# Interface edits in a minibinder against an Acinetobacter histidine phosphatase family protein

The target was a histidine phosphatase family protein from an unclassified Acinetobacter.

Target sequence: MLYLDFLRHGETSLSHTLRGKTDDALTAKGWMQMQSTLRQAEQVSQAWDVIYSSPLQRCRLFAEQWAEQKQLPLFIEPNLQEMDFGEWEAQPTERLYQLFPDELAQFWQTPLSFTPPQAESLLVFKSRVLKSVERLTQQMHTQGWTCALIISHAGVIKLLKCQALKQHDNDLLKMSAELGQLNCFVFTQGQLQFIQSEDV

Starting binder sequence: MTVLEILDEFEEFVEEYRDRFSDEFMREAEEILEEFREAFADDGDSDEFDNLDLLDDMYELFKKHGLEPLWQEFMNRVR

Co-folded model of the target and the binder:
Amino acid sequence: MLYLDFLRHGETSLSHTLRGKTDDALTAKGWMQMQSTLRQAEQVSQAWDVIYSSPLQRCRLFAEQWAEQKQLPLFIEPNLQEMDFGEWEAQPTERLYQLFPDELAQFWQTPLSFTPPQAESLLVFKSRVLKSVERLTQQMHTQGWTCALIISHAGVIKLLKCQALKQHDNDLLKMSAELGQLNCFVFTQGQLQFIQSEDV
Amino acid sequence: MTVLEILDEFEEFVEEYRDRFSDEFMREAEEILEEFREAFADDGDSDEFDNLDLLDDMYELFKKHGLEPLWQEFMNRVR
Repeated sequence: MLYLDFLRHGETSLSHTLRGKTDDALTAKGWMQMQSTLRQAEQVSQAWDVIYSSPLQRCRLFAEQWAEQKQLPLFIEPNLQEMDFGEWEAQPTERLYQLFPDELAQFWQTPLSFTPPQAESLLVFKSRVLKSVERLTQQMHTQGWTCALIISHAGVIKLLKCQALKQHDNDLLKMSAELGQLNCFVFTQGQLQFIQSEDV
Repeated sequence: MTVLEILDEFEEFVEEYRDRFSDEFMREAEEILEEFREAFADDGDSDEFDNLDLLDDMYELFKKHGLEPLWQEFMNRVR
């Protein structure tokens, strides 16, 4: 039984745009959101043996600082990067709906049936994220680690919620993954279960 | 733009163009406004996915009523 606690990065300089590979930075508010969440988790004796992070600076820079402060091992996981949105990268959402309303509606409602131009397909995204989870859980078993803090992105967390809650992949974008908040999973027998806050 | 900023523009737009909308459209527009204002009432942090949720609901509303030209006029206002 492994505990996988996914922290979504906080607010960034390009908030309210689609950002996958775009390497924008946390704002001061974004840093505080993430710090506040983890301090609250520590107050209830939640503790981690290892930290994994997306390589993008909105995750990685926080992960590096927190790992140094807590003297925990840190590993960078390239496959935990956000979905690449291709030509839609760094565009305000309202601008995309002005320019490509039908395409945006299709992407939002049925992301399996539409990939933005030059973007990563949902199937490719799903495959690399699940391979990363398999890899890090194997490492945790080998090292005797049972509790991981994983700093990543909304798309990754939403995908994993779909897997754990057995929802259709087309429902991915509608799953909740709030800025700077923890999303806690249990990994057992090759399966993810999502922990509701009321399950003490 | 935040969800609340988009909502404020939408409310202003539908009131300005009220004579162009049916009573059914206005009722459905009010439902969208109430839903999202309640969800973000505590000045909660909205993100790009909250924006997509709202914009999808609004676009589907205009499309359902055959009002895509007015939706384009609205989007010119919020850019």

All structures and binding outcomes were computational predictions, not measurements.

## 1. Binder positions 48 and 71

The binder's predicted grip on the target loosened with p.Glu48Ser + p.Trp71Val, so the starting design remained the current lead. Binder Glu48, in helix 3, had formed salt bridges with target Arg8 and Arg19. The short, neutral serine lost these and hydrogen-bonded to the target backbone at Ser15 and Thr17. In helix 4, Val71 still packed against target Tyr97. Lost charge pairing was a likely cause, although neither edit was tested alone.

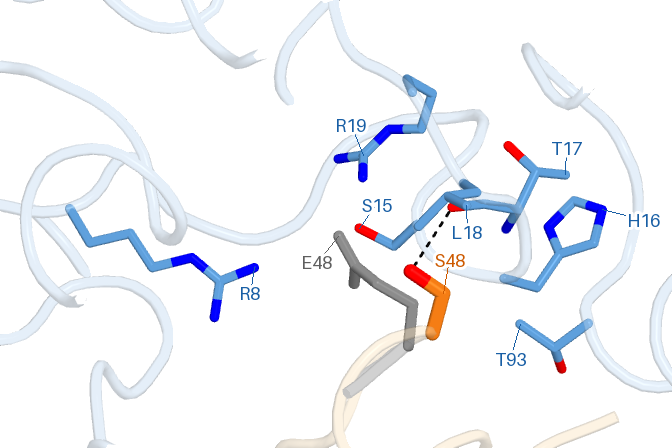
The p.Glu48Ser site, with the old side chain in gray, the new one in orange and target residues, including Arg8, Thr17 and Arg19, in blue. Throughout, dashed lines are the polar contacts of just the one model drawn; the text follows the consensus of the predictions, so the two can differ.

## 2. Binder positions 49 and 55

With p.Phe49Ile + p.Leu55Thr, predicted target engagement fell far below that of the current lead. In binder helix 3, Phe49 had rested against target Ala154, Lys158 and Leu173, and Leu55 against target Thr93, Glu94 and Tyr97. Smaller, β-branched residues may have weakened both the packing and the helix, but the mutant could not be placed reliably, leaving its contacts unknown.

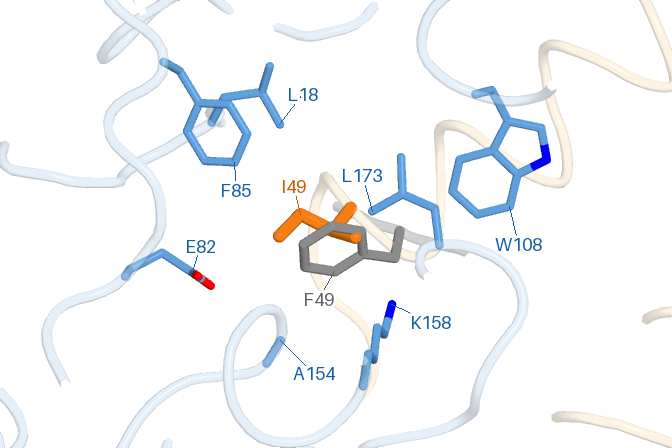
The p.Phe49Ile edit among target residues including Trp108, Ala154, Lys158 and Leu173.

## 3. Binder positions 46 and 56

When p.Ser46Ala + p.Asp56Ile was modeled, the complex was strongly destabilized relative to the current lead. Binder loop residue Ser46 had hydrogen-bonded to target His16, which alanine only grazed. Binder Ile56 packed against target Tyr97 and Trp108 but lacked the aspartate's hydrogen bond to Gln109. Nearby, binder Tyr59 lost packing against target Asp102 and Ala105. The penalty could not be assigned to any one change.

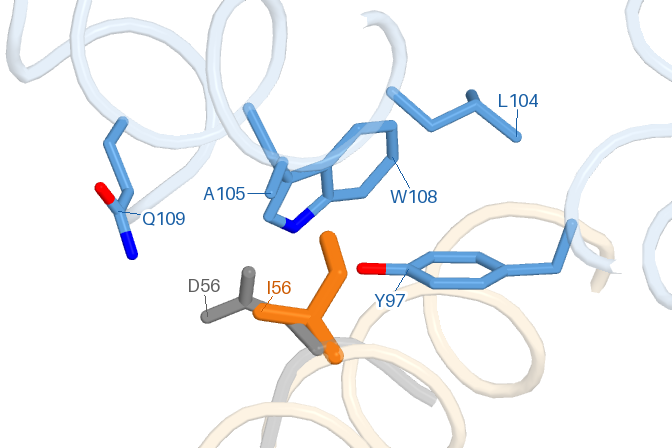
The p.Asp56Ile edit beside target Tyr97, Ala105, Trp108 and Gln109.

## 4. Binder positions 47 and 49

The edits p.Asp47Tyr + p.Phe49Tyr were predicted to impair binding severely compared with the current lead. Binder loop residue Asp47 had paired with target Arg8 and lain against Leu179. Tyrosine removed that negative charge, while the other edit added a hydroxyl to the ring facing target Ala154 and Leu173. Either could have been poorly accommodated, but no dependable bound structure emerged to show how.

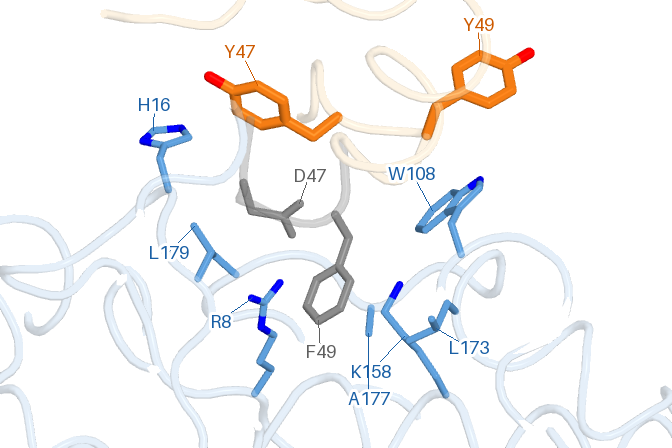
The p.Asp47Tyr + p.Phe49Tyr edits laid onto the current lead's pose, near target Arg8, Lys158, Leu173 and Leu179.

## 5. Binder positions 1, 51 and 56

The modeled grip of the p.Met1Phe + p.Asn51Tyr + p.Asp56Gln mutant was much looser than that of the current lead. Binder Phe1 lost the methionine's contact with target Glu94, and the bulky Tyr51 merely brushed target Thr93, to which asparagine had hydrogen-bonded. Binder Gln56 stayed against target Trp108 but hydrogen-bonded to Tyr97 instead of Gln109. A poorer fit along target Thr93 and Glu94 may have contributed.

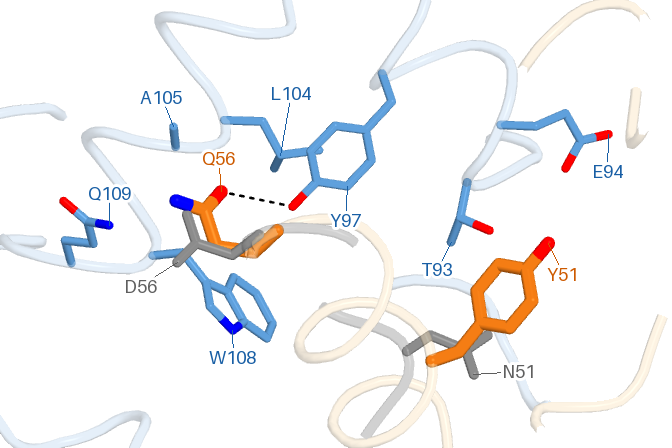
The p.Asn51Tyr + p.Asp56Gln edits with target Thr93, Glu94, Tyr97, Trp108 and Gln109.

## 6. Binder positions 48, 60 and 63

The effect of p.Glu48Gln + p.Glu60Gln + p.Lys63Glu was to reduce computed engagement relative to the current lead. Binder Gln48 hydrogen-bonded to target Arg19 but, being neutral, formed no salt bridge with it or Arg8. Binder Glu63 brought a negative charge close to target Asp102, while position 60 remained peripheral. Lost attraction and added repulsion were both plausible explanations.

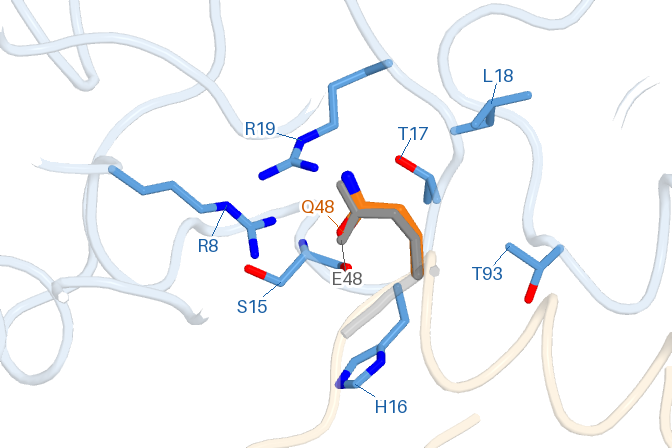
The p.Glu48Gln edit near target Arg8, His16, Thr17 and Arg19.

## 7. Binder positions 53, 59 and 60

Modeling p.Asp53Trp + p.Tyr59Ser + p.Glu60Lys gave a far less stable complex than the current lead did. Tyr59, in binder helix 3, had spread across target Tyr97, Pro101, Asp102 and Ala105 and hydrogen-bonded to Asp102. Serine scarcely reached that surface. Binder Trp53 kept the contact with target Trp108 and Lys60 hardly met the target, making loss of the tyrosine the most apparent, though unproven, cause.

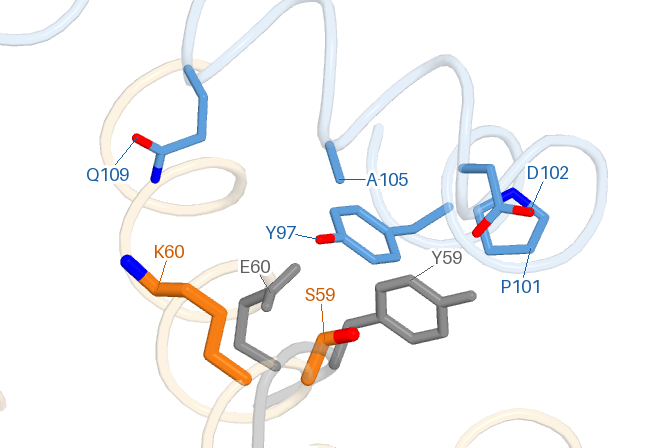
The p.Tyr59Ser + p.Glu60Lys edits facing target Tyr97, Pro101, Asp102, Ala105 and Gln109.

## 8. Binder positions 49 and 59

The pair p.Phe49Leu + p.Tyr59Trp was expected to weaken binding relative to the current lead. Binder Leu49 touched target Trp108 instead of Ala154, Lys158 and Leu173. Binder Trp59 preserved much of the tyrosine's role, packing against target Tyr97 and Pro101 and hydrogen-bonding to Asp102. This suggested that position 49 bore more of the cost. A new salt bridge from binder Lys63 to target Asp102 did not compensate.

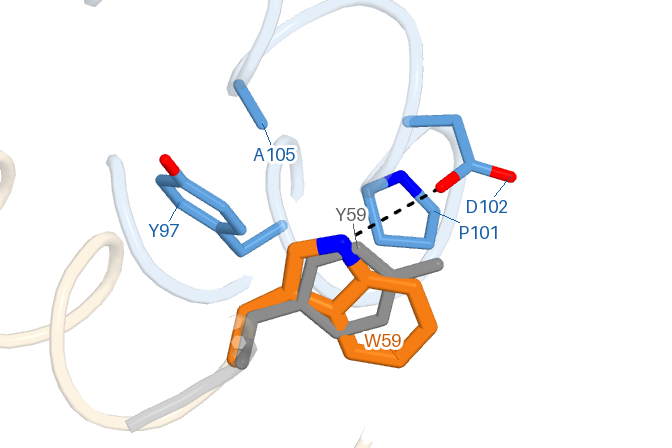
The p.Tyr59Trp edit with target Tyr97, Pro101, Asp102 and Ala105.

## 9. Binder positions 49 and 59

With p.Phe49Val + p.Tyr59Val, the predicted grip loosened sharply compared with the current lead. The binder's aromatic rings had reached separate target patches, around Leu173 and Pro101. Valine was probably too short to replace either and is less favorable in a helix. The mutant's placement was too uncertain for new contacts to be described.

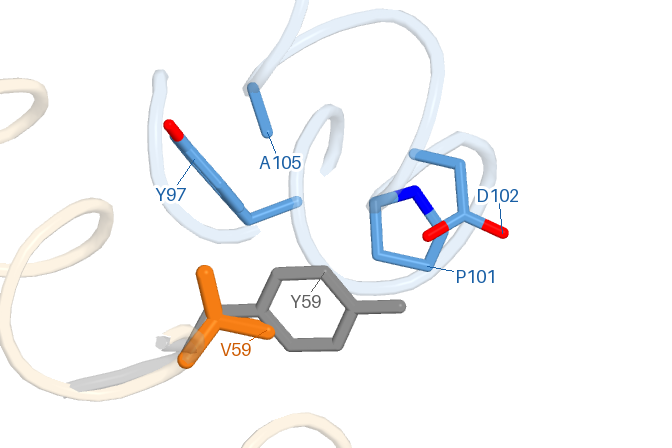
The p.Tyr59Val edit laid onto the current lead's pose, beside target Tyr97, Pro101, Asp102 and Ala105.

## 10. Binder positions 47 and 49

For p.Asp47Thr + p.Phe49Met, modeled engagement was greatly reduced relative to the current lead. Binder Thr47 retained contact with target Leu179 but lost the salt bridge to Arg8. Binder Met49 reached target Ala154 and Trp108 but not Lys158 or Leu173. A flexible chain appeared to be an incomplete substitute for the ring, although the lost charge could have mattered as much.

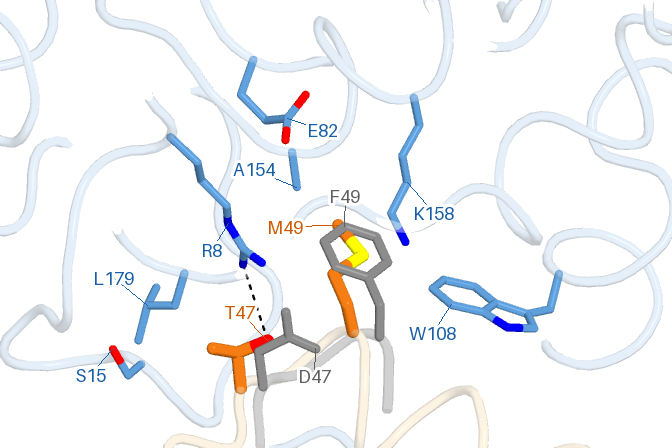
The p.Asp47Thr + p.Phe49Met edits near target Arg8, Trp108, Ala154, Lys158 and Leu179.

## 11. Binder positions 47 and 72

When p.Asp47Asn + p.Gln72Trp was modeled on the current lead, the complex was greatly destabilized. Binder Asn47, similar in size to aspartate, still lay against target Leu179 but no longer paired with Arg8. Binder Asp50 also came close to the like-charged target Glu178. Because position 72 only skimmed the target before and after, the result pointed toward a need for negative charge at position 47.

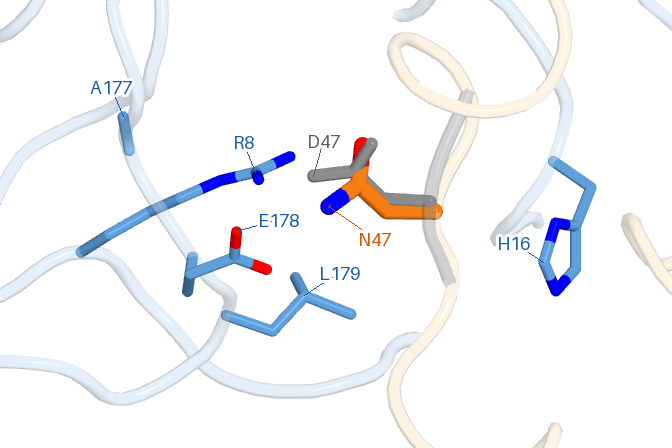
The p.Asp47Asn edit beside target Arg8, Glu178 and Leu179.

## 12. Binder positions 1 and 75

The edits p.Met1Arg + p.Met75Ile were predicted to improve binding, and this mutant became the current lead. Binder Arg1 packed against target Glu94, and Ile75 in helix 4 against target Glu94, Tyr97 and Gln98, as the methionines had. Elsewhere, binder Lys63 gained a salt bridge to target Asp102, and binder Gln72 a hydrogen bond to the backbone of target Gln98. The less flexible isoleucine may have seated its helix better, but the unchanged partners offered no direct explanation.

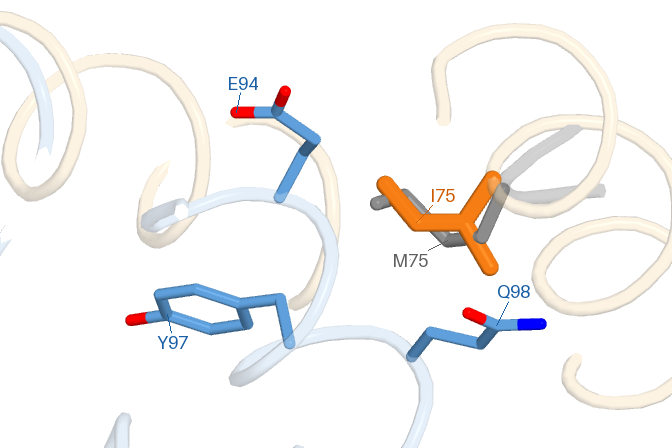
The p.Met75Ile edit facing target Glu94, Tyr97 and Gln98.

## 13. Binder positions 1, 43 and 60

The computed grip neither tightened nor loosened appreciably with p.Arg1Met + p.Asp43Asn + p.Glu60Met, and the current lead was retained. Binder Met1 still touched target Glu94 and added a backbone hydrogen bond to target His16. Positions 43 and 60 made little or no target contact either way. Tolerance of the reversion suggested that the preceding gain owed more to Ile75 than to Arg1.

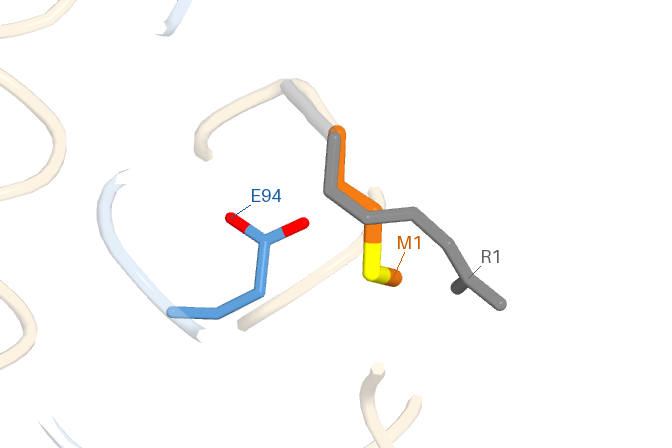
The p.Arg1Met edit next to target Glu94.

## 14. Binder positions 45, 49 and 60

The combination p.Asp45Asn + p.Phe49Leu + p.Glu60Asp lowered predicted engagement relative to the current lead. Binder loop position 45 exchanged a salt bridge with target Lys29 for a hydrogen bond to Gln33. As in mutant 8, binder Leu49 met target Trp108 rather than the phenylalanine's patch, while Asp60 made no lasting contact. Both the missing ion pair and the vacated patch could have contributed.

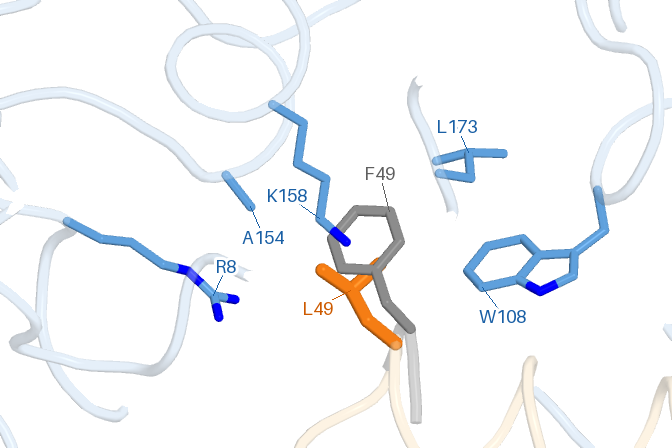
The p.Phe49Leu edit with target Trp108, Ala154, Lys158 and Leu173.

## 15. Binder positions 39, 53 and 79

When p.Ala39Arg + p.Asp53Glu + p.Arg79Asn was modeled, the complex was stabilized, and the mutant became the current lead. The binder's terminal Arg79 had only grazed the target. Asn79 hydrogen-bonded to the backbone of target Glu94 and Arg95 and packed against them and Gln98. Binder Glu53 remained against target Trp108, and Arg39 had no persistent target partner. The short terminal amide was the likeliest contributor, although binder Glu60 also gained a hydrogen bond to target Gln109.

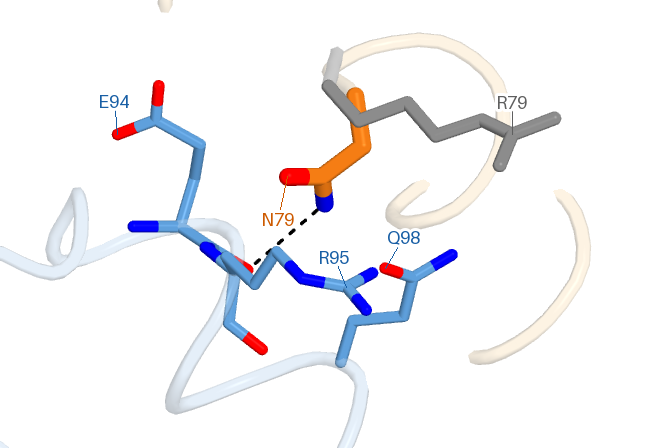
The p.Arg79Asn edit beside target Glu94, Arg95 and Gln98.

## 16. Binder positions 46, 60 and 72

The edits p.Ser46Thr + p.Glu60Pro + p.Gln72Asn were expected to impair binding relative to the current lead. Binder Thr46 lost the backbone hydrogen bond to target His16, and Pro60 lost the glutamate's bond to target Gln109. Binder Asn72 gave up a marginal contact with target Gln98. Proline, which lacks a backbone amide hydrogen, may have disturbed helix 3, so the lost bonds were not necessarily responsible.

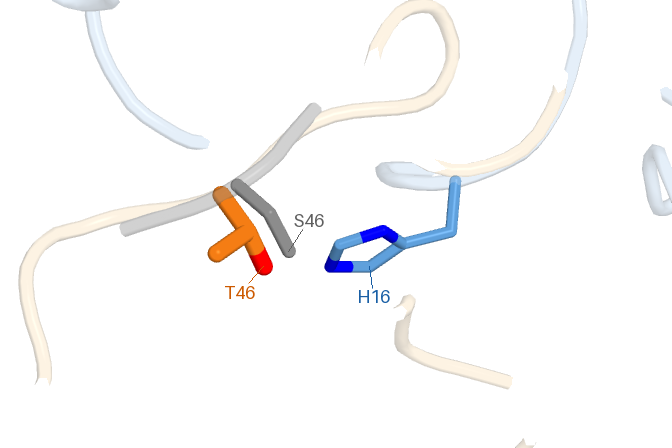
The p.Ser46Thr edit next to target His16.

## 17. Binder positions 56, 58 and 71

The predicted grip tightened with p.Asp56His + p.Met58Ile + p.Trp71Tyr, and the mutant replaced the current lead. Binder His56 gave up the aspartate's hydrogen bond but packed more broadly, across target Ala105, Trp108 and Gln109. Where tryptophan had leaned on target Tyr97, binder Tyr71 hydrogen-bonded to that residue's backbone and packed against target Pro101. Binder position 58 stayed off the interface. Either new ring could have supplied the gain, which came despite the loss of hydrogen bonds from binder Ser46 and Glu60.

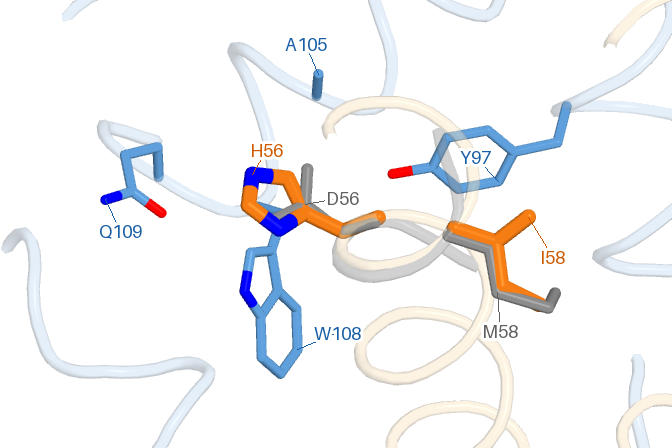
The p.Asp56His + p.Met58Ile edits with target Tyr97, Ala105, Trp108 and Gln109.

## Final design and target preferences

Mutant 17 was the best design overall, with far better predicted binding than the start. It carried p.Met1Arg + p.Ala39Arg + p.Asp53Glu + p.Asp56His + p.Met58Ile + p.Trp71Tyr + p.Met75Ile + p.Arg79Asn.

Final binder sequence: RTVLEILDEFEEFVEEYRDRFSDEFMREAEEILEEFRERFADDGDSDEFDNLELLHDIYELFKKHGLEPLYQEFINRVN

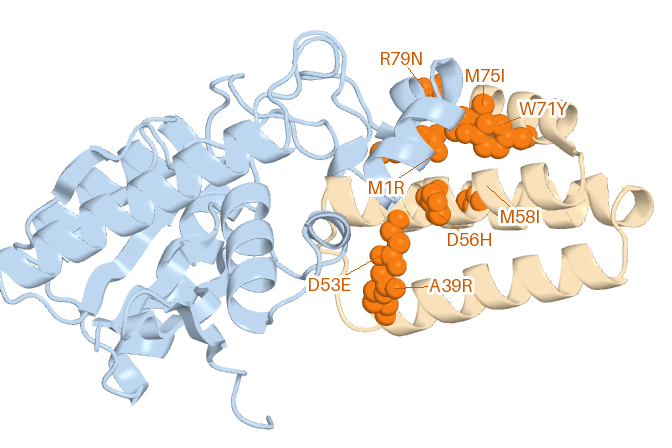
The final complex, with the target in pale blue, the binder in pale orange and side chains that differ from the start as orange spheres.

Because every mutant combined edits, preferences at single positions remained inferences. The predictions favored acidic binder residues at 47 and 48, facing target Arg8 and Arg19, and more tentatively at 45, facing target Lys29. They favored phenylalanine at 49 against target Ala154, Lys158 and Leu173, and a hydrogen-bonding aromatic residue at 59 beside target Pro101 and Asp102. Between these sites, every lead kept binder Asn51, Leu52 and Leu55 over the target surface around Thr93 and Tyr97.

Predicted gains accompanied histidine at 56 against target Trp108, along with tyrosine at 71, isoleucine at 75 and asparagine at 79, which supplied packing or hydrogen bonds along the target from Glu94 to Pro101. The predictions disfavored neutralizing the binder's acidic cluster, replacing Phe49 even with tyrosine or leucine, and shrinking Tyr59. Less firmly, they argued against a bulky residue at 51, an acid at 63 near target Asp102, and proline within helix 3.